# Side-chain edits in a nanobody against PhnA

A glycine sits in a loop of PhnA, the bacterial alkylphosphonate utilization operon protein. Having no side chain, it lets a binder come right up to its backbone. Together with nearby strands, this loop forms the site for the nanobody examined here. Nothing was tested at the bench: all structures and binding effects are computed predictions.

Target sequence: MNKEPKCPKCGMENTYFDSSTDLYVCPDCSHEFSTEAADDEAEDKTPRDSNGTELLTGDSVTLIKDLKVRGSSIVLKRGTKVKSIRLTEDHEEVDCKIDGTSFVLKTCFLKK

Starting nanobody: EVQLVESGGGVVQPGGSLRLSCAASGFTLSDYGMYWYRQAAGIERELIASIFSDGSIHYVKSVKGRFTISRDNSENTMYLQMNSLRAEDTGLYYCAKGRYPHRYVVDFEADDYAYWGQGTLVTVSS

The two are predicted to dock like this:
């Protein structure tokens, strides 16, 4: 019977609930956490462009600044149009192909 | 589990050569951008060489013509052949794995790479 949640940091099962913060506390490592991940971790994971507009696979976007590709001489210029993006598991990034080359771009550098 | 283990460092005289290895496990090395960095004492890590999944290779100016990056996919290992070594090449050499397969990763800080090795020390001194 798993009545008490385990501390995700140290794995101890002696955690207790603090109703003043609505968080569980591990007395061993003082880590505070929530077990209701879907509700308490309802961060906005919607991929959004630099203006907050939702991005979808197949969308066209434009770069809002020059972007250097680390470890190469490639620079993606401000204003470059990307005709079709593909969403990834990371809501802050998208896959795309520019001139036959595949890139991962941060969504905060894009506008729809 | 992803692991990167560097080896091949040592002490060598100026003009000498060393070959560094980066043994990878937990992923297929040829699917990712792979990188060599070096760090001298008191200085930020410096990217020196890259090999991408499409076979593209890049060097910084200070090592171009002296260092050669390569990989052996059957051994899942990346190499750095260092020739004509100089005192300024002294430092801790790291390999790093890119975050995504088959893609260039744009405008990320060095700390945003997925995985790093522990480093291998190269000392160039007389």
């Amino acid at each position: 019977m798993n009545k008490e949640p385990k501390c995700p940091k140290c794995g101890m099962e002696n955690t207790y609930f603090d109703s003043s913060t609505d968080l569980y506390v591990c007395p061993d490592c003082s880590h505070e956490f929530s077990t209701e991940a879907a509700d308490d971790e309802a961060e906005d994971k919607t991929p959004r462009d630099s203006n907050g507009t939702e991005l979808l696979t197949g969308d066209s976007v434009t770069l809002i600044k020059d972007l250097k590709v680390r470890g190469s001489s490639i620079v993606l210029k401000r204003g470059t149009k990307v005709k079709s993006i593909r969403l990834t598991e990371d809501h802050e990034e998208v896959d795309c192909k520019i001139d036959g080359t595949s890139f991962v771009l941060k969504t905060c550098f894009l506008k729809k | 589990e992803v692991q990167l283990v560097e080896s091949g460092g040592g002490v060598v005289q100026p003009g000498g050569s060393l070959r560094l290895s980066c043994a990878a496990s937990g992923f297929t090395l040829s699917d990712y951008g792979m990188y060599w960095y070096r760090q001298a004492a008191g200085i930020e890590r410096e990217l020196i060489a890259s090999i991408f999944s499409d076979g593209s290779i890049h060097y910084v100016k200070s090592v171009k013509g002296r260092f050669t990056i390569s990989r052996d996919n059957s051994e899942n290992t990346m190499y750095l052949q260092m020739n004509s070594l100089r005192a300024e090449d002294t430092g801790l050499y790291y390999c790093a794995k890119g975050r995504y397969p088959h893609r260039y990763v744009v405008d990320f800080e060095a700390d945003d790479y997925a995985y790093w090795g522990q480093g291998t020390l190269v000392t160039v001194s007389s």

Numbering runs sequentially along each chain, not by an antibody scheme. The glycine is target G71, and the nanobody's L47, S50 and F52 rest against it. Most other contacts come from CDR3, the third binding loop. There, binder Y104 and V106 pair backbone to backbone with a target strand and lay their side chains on a hydrophobic patch around target F103. Binder R99, Y100 and R103 face an acidic patch at target E93 and D95.

Every edit is in the nanobody. Each variant is built on and compared with the current lead, which at first is the starting design.

1. Y100R is predicted to bind worse. The original CDR3 tyrosine hydrogen-bonds to target E93 and leans on target V104. Arginine looks like a reasonable partner for this acidic area, but the variant has no reliable modelled pose. Losing the tyrosine's contacts may cost more than the charge returns in this sequence.

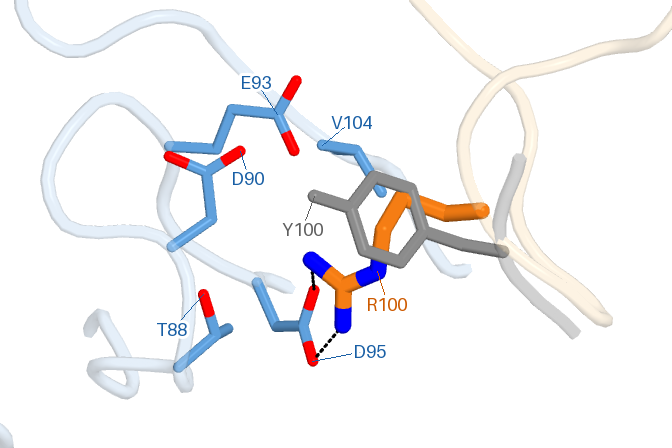
Y100R beside target E93, D95 and V104, with the old side chain gray, the new one orange and target residues blue. Here and below, any dashes link polar atoms that lie close in one sampled model; the text goes by what most predictions agree on, which may be fewer bonds.

2. Y100K+R103L also lowers predicted binding. Besides replacing the tyrosine, it removes binder R103, which forms a salt bridge with target D95 and touches target V104. Leucine cannot make that bridge, a plausible cost, but the complex is too uncertain to inspect and the two edits cannot be separated.

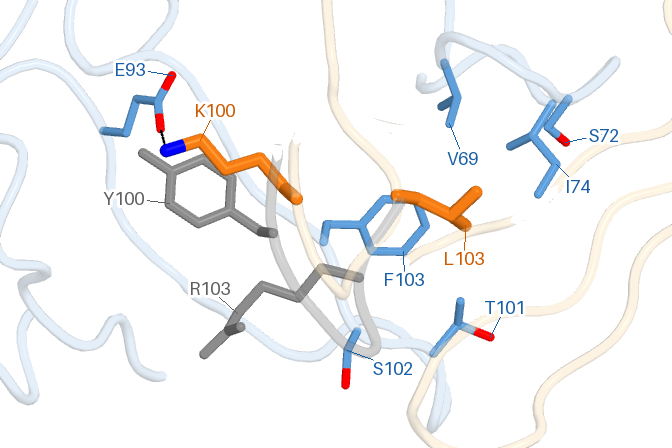
Y100K+R103L, with target residues including E93, T101, S102 and F103.

3. V105Y leaves predicted binding about the same. The CDR3 valine only grazes target V69, R70 and V104, whereas the tyrosine settles against target V104 and its backbone hydrogen-bonds to that of target R70. Salt bridges also appear from binder E109 to target R70 and from binder D112 to target K106. The extra contacts bring no clear benefit, and the edit is not kept.

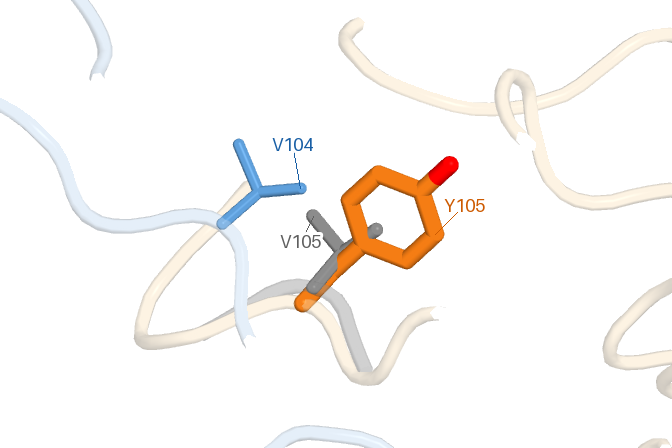
V105Y next to target V104.

4. With S50N+Y104R, the nanobody is predicted to bind worse. Its S50, in CDR2, hydrogen-bonds to the backbone of target G71, while its Y104 lies across target V69, T101 and F103. Asparagine may be too large for the close approach to the glycine, but without a dependable pose either edit could be responsible.

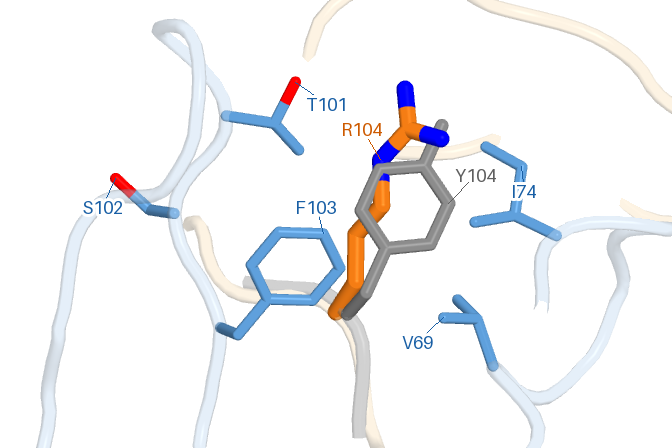
Y104R among target V69, I74, T101, S102 and F103.

5. R103G+A110Q gives weaker predicted binding. Glycine strips away the side chain that pairs with target D95 and makes CDR3 more flexible, while binder A110 has only a glancing contact with target R70 to lose. That makes R103G the likelier cause, though the variant neither isolates it nor yields a trustworthy structure.

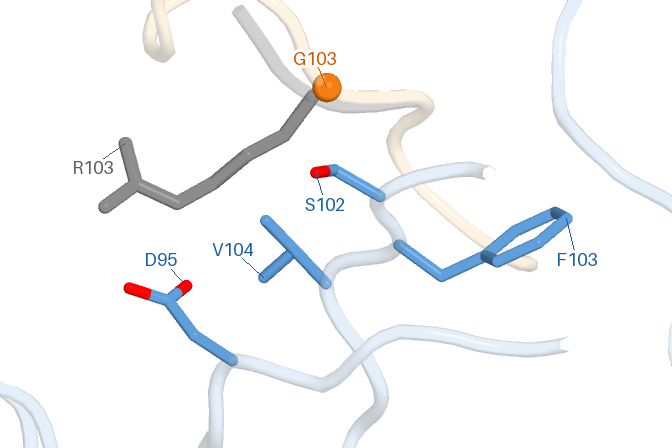
R103G near target D95, S102, F103 and V104.

6. Y104W is predicted to bind worse than the current lead. Tryptophan preserves the backbone bonds to target S102 and V104, but leaves target T101 and reaches G71 and S72 in the target loop. Binder F52 loses its contacts with those same loop residues, suggesting that the larger ring crowds out a neighbor.

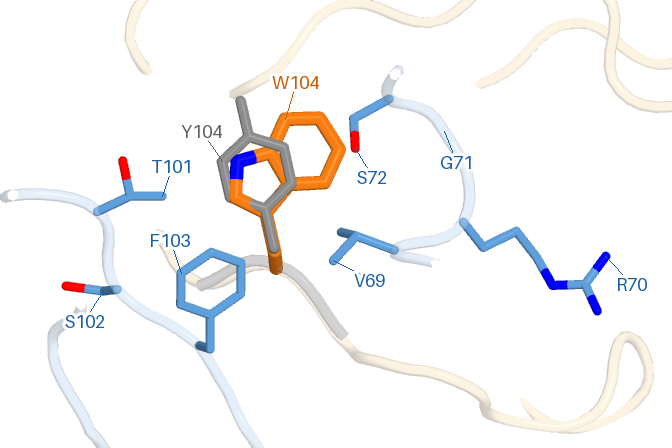
Y104W with target V69, G71, S72, T101 and F103.

7. For Y100L+Y104H, the prediction is worse binding. Leucine has no hydroxyl to offer target E93, and histidine brings a smaller, more polar ring to target V69 and F103. Either could matter, but the variant cannot be placed on the target with any certainty.

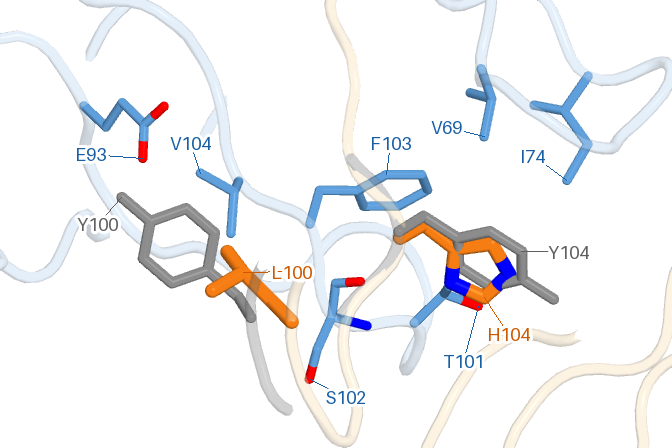
Y100L+Y104H alongside target V69, E93, F103 and V104.

8. Y100N is predicted to bind far worse. Asparagine can form hydrogen bonds, but it is probably too short to span target E93 and V104 as tyrosine does, and it has no positive charge for the acidic patch. No convincing pose emerges to check this reading.

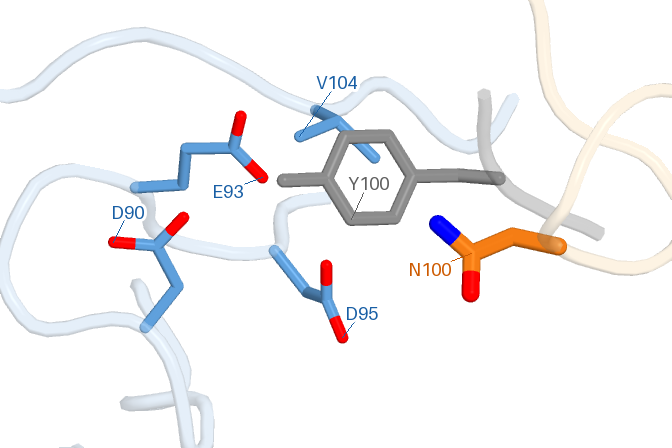
Y100N near target D90, E93, D95 and V104.

9. Y100R+V105Y is predicted to bind far better and becomes the current lead. Binder R100 trades the tyrosine's contacts for a salt bridge with target D95. Binder Y105 lies against target V104 and makes a backbone hydrogen bond with target R70, which also gains a salt bridge from binder E109. Separately, the first edit is unfavorable and the second neutral, so the gain needs both. One reading is that the new tyrosine takes over covering target V104, freeing binder position 100 to pair with an acid.

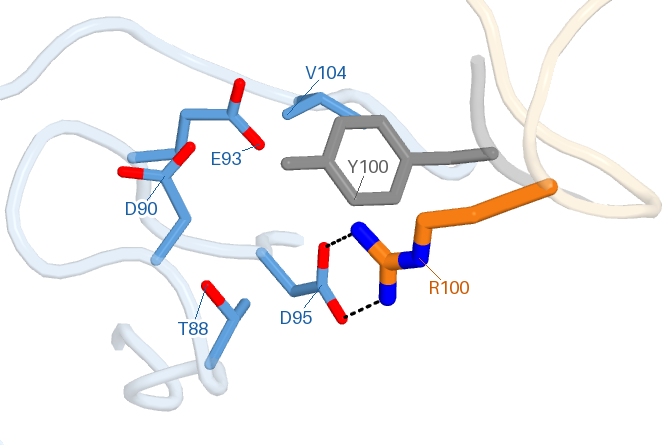
Y100R with target T88, D90, E93, D95 and V104.

10. I57A makes predicted binding worse. Neither residue at this CDR2 position keeps a lasting contact with the target, so the interface does not explain the result. Isoleucine may help support the shape of its own loop.

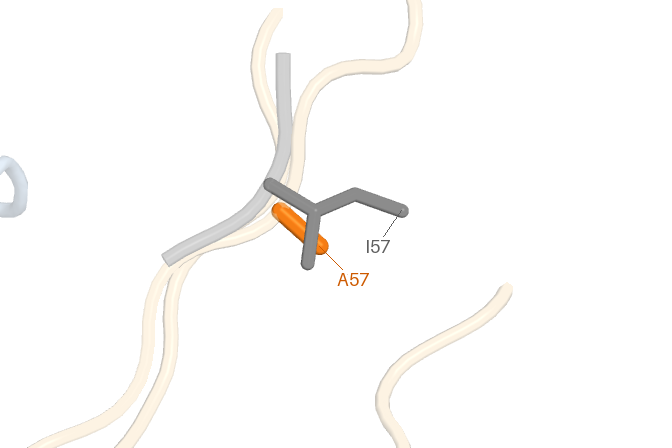
I57A, with no target residue close enough to be drawn.

11. V106P makes little difference to predicted binding and is not carried forward. Proline stays against target L67, L76, F103 and L105 and adds target V69. Lacking an amide hydrogen, it loses the backbone bond to target V104, and the backbone bonds from binder Y105 and F108 to target R70 also disappear. New packing, including binder Y104 against target I74, may offset those losses.

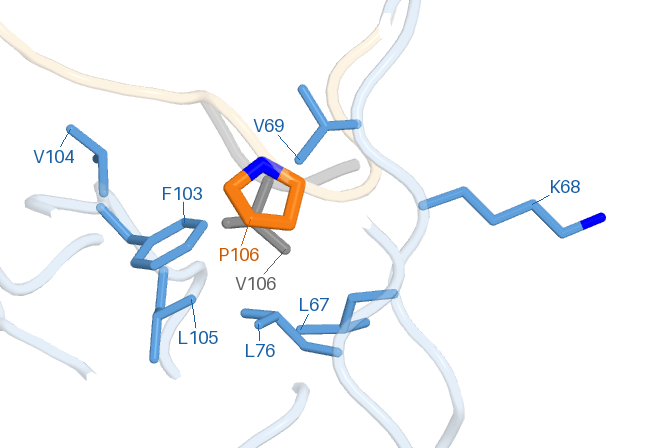
V106P among target L67, V69, L76, F103 and L105.

12. S50R+Y104T is predicted to bind far worse. A long, charged arginine replaces the small serine beside target G71, and a short threonine replaces the ring covering target V69 and F103. Crowding at one spot and a gap at the other are both plausible, though the modelled placement is unreliable.

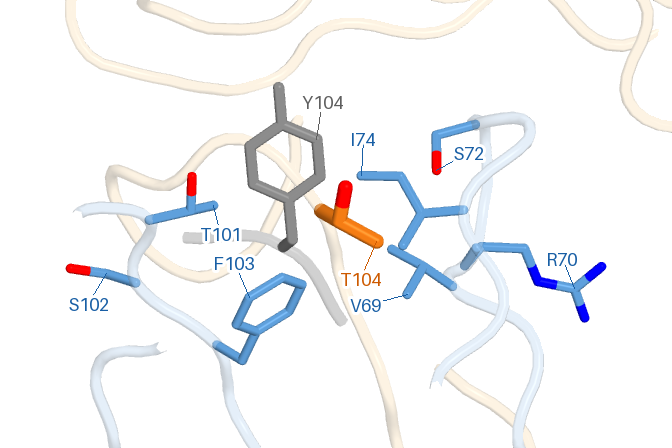
Y104T, with the variant laid onto the earlier design's pose, near target V69, T101, S102 and F103.

13. Y104R+D112E comes out about level with the current lead in predicted binding, so it is set aside. Binder R104 keeps the strand pairing and the contacts with target V69 and F103, but not T101. In CDR3, E112 forms a salt bridge with target K106, which the shorter aspartate hardly reaches. Meanwhile the bridge from binder E109 to target R70 is lost, so gains and losses may cancel.

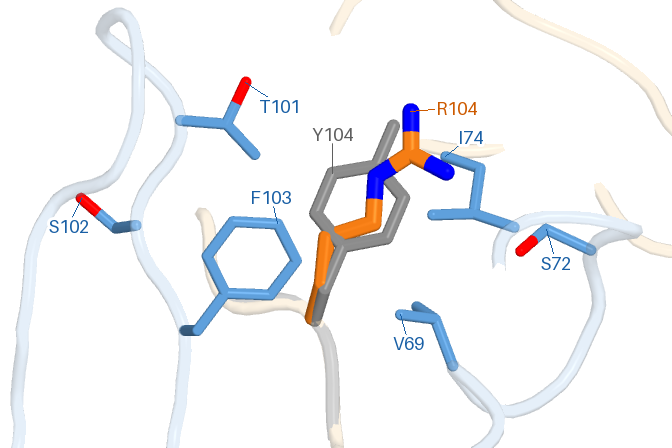
Y104R beside target V69, S72, I74, T101 and F103.

14. With Y104P+Y105D, predicted binding is far worse, and no clear pose remains. Both tyrosines make backbone hydrogen bonds to the target. Proline cannot donate such a bond and may disrupt the pairing with target S102 and V104, while aspartate puts a charge where a ring covered that valine. Their separate effects are unknown.

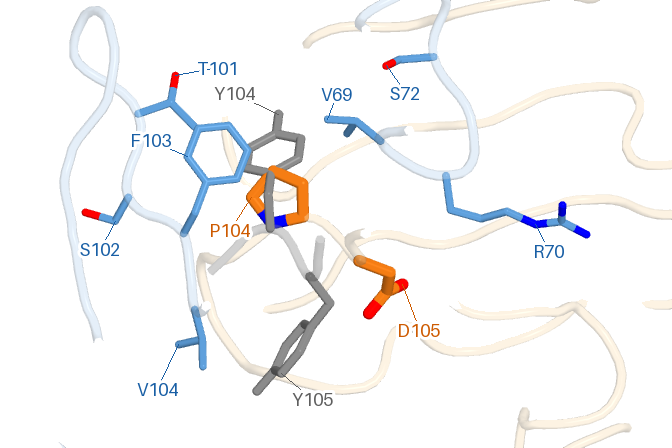
Y104P+Y105D with target V69, R70, S102, F103 and V104.

15. F52A+Y104F is also expected to bind far worse. Alanine removes the CDR2 ring that sits against target G71, whereas phenylalanine removes only a hydroxyl from the side chain on the hydrophobic patch. The first is the bigger chemical change, but neither is tested alone and the resulting pose is uncertain.

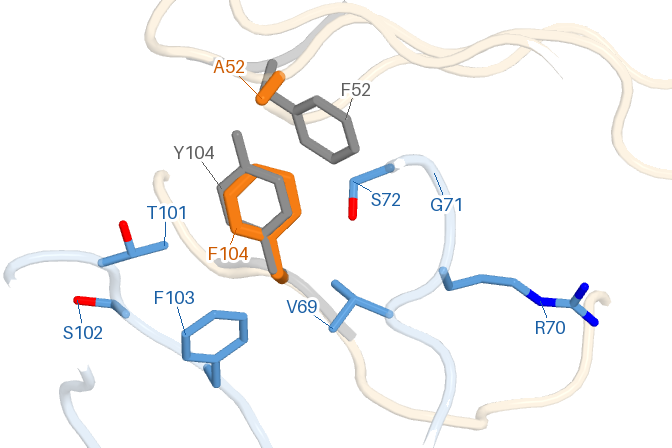
F52A+Y104F near target V69, G71, S72 and F103.

16. D112E+A114L is predicted to bind better, and both edits enter the current lead. Binder E112 again bridges to target K106. Elsewhere, binder Y35 and L47 come against target G71, and binder D107 gains a salt bridge with target R70. Like the alanine it replaces, L114 in CDR3 has no persistent target contact, so any contribution is probably indirect.

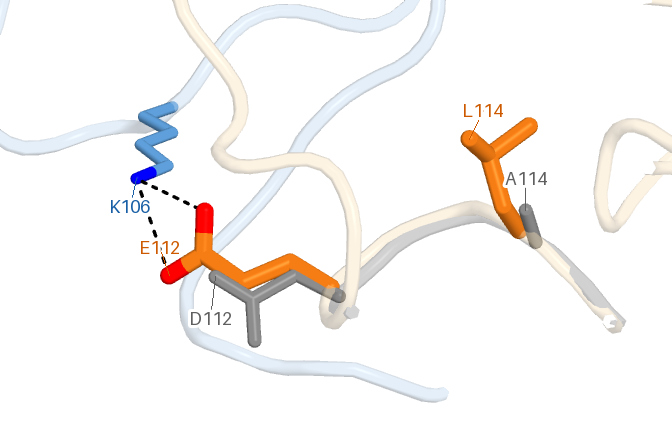
D112E+A114L with target K106.

17. Y104R improves predicted binding and joins the current lead. Arginine retains the backbone pairing and still touches target V69 and F103, presumably through its hydrocarbon stem. It gives up target T101, while binder D107 adds a hydrogen bond to the backbone of target K68. This sequence differs from variant 13 only by A114L, which suggests that the leucine helps here, perhaps by shaping CDR3.

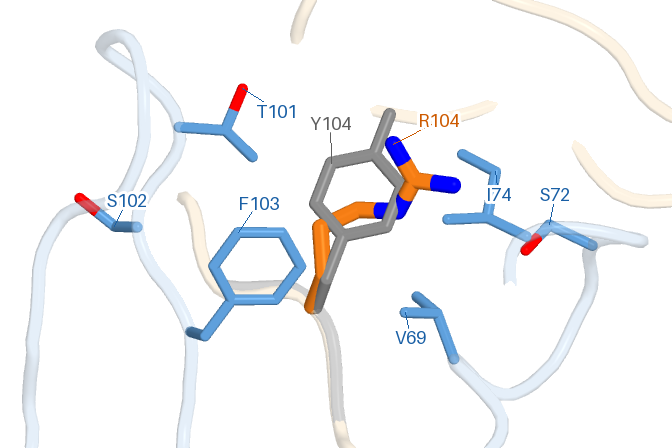
Y104R alongside target V69, T101, S102 and F103.

18. R104K is predicted to bind about as well, so arginine stays. Lysine keeps the same backbone bonds and hydrophobic partners and regains target T101, while binder R100 picks up a salt bridge with target E93. Either long, positively charged side chain seems to suit this setting.

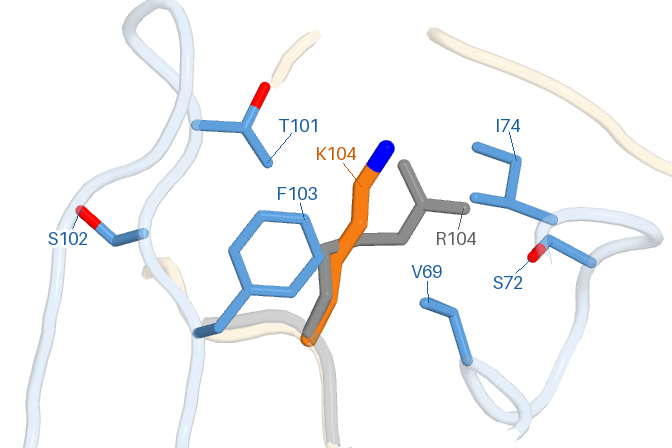
R104K near target V69, T101, S102 and F103.

19. Y35Q+H58S leaves predicted binding essentially unchanged, and the current lead stands. In CDR1, glutamine only brushes target R70 and G71, where tyrosine rested on the glycine. In CDR2, serine keeps histidine's contact with target S72 but loses target G71 and S73. Binder F52 gains a contact with target S72, which may partly compensate.

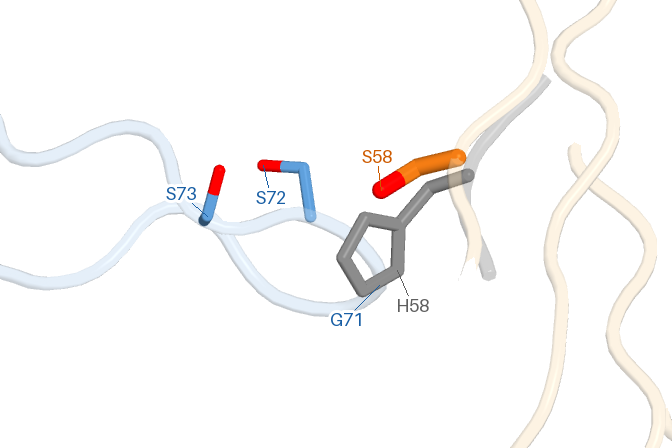
H58S beside target G71, S72 and S73.

The best design overall is variant 17. It carries Y100R+Y104R+V105Y+D112E+A114L, has a confidently modelled interface and is predicted to bind far better than the start.

Final nanobody: EVQLVESGGGVVQPGGSLRLSCAASGFTLSDYGMYWYRQAAGIERELIASIFSDGSIHYVKSVKGRFTISRDNSENTMYLQMNSLRAEDTGLYYCAKGRRPHRRYVDFEADEYLYWGQGTLVTVSS

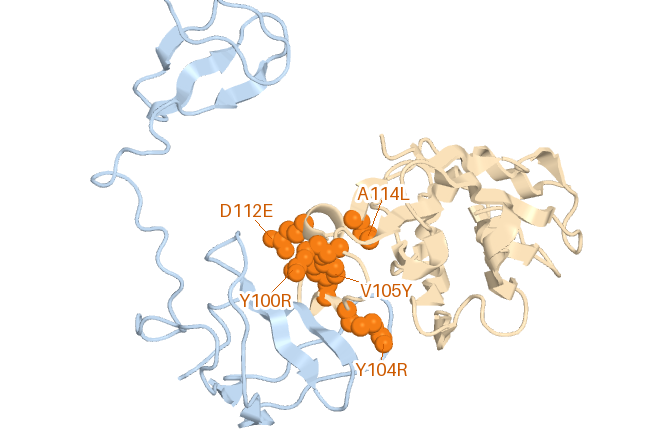
The whole final complex, with the target pale blue, the binder pale orange and side chains that differ from the start as orange spheres.

Against PhnA, the predictions favor a CDR3 whose residues 104 to 108 hydrogen-bond through their backbone to the target's strand and loop. Binder position 104 suits a side chain that reaches target V69 and F103, with arginine or lysine preferred in the final setting. Tyrosine at binder position 105 covers target V104, and a compact hydrophobic residue at 106, valine or proline, fits among target L67, L76, F103 and L105.

Around that core, the favored design matches charges. Binder arginines at 99, 100 and 103 face target E93 and D95, although R100 helps only when Y105 accompanies it. Binder D107 pairs with target K65 and R70, and binder E112 with target K106. At target G71, the design keeps the binder's small S50 and aromatic F52, while binder positions 35 and 58 tolerate smaller polar residues.

The predictions argue against asparagine at binder position 100, tryptophan at 104 and alanine at 57. With less certainty, because the edits come in pairs, they also discourage removing R103 or F52, enlarging S50, placing proline, threonine or histidine at 104, or putting aspartate at 105. Context matters too: residues without steady target contacts, such as binder I57 and L114, can shift predicted binding, and an edit that is unfavorable alone can help alongside another.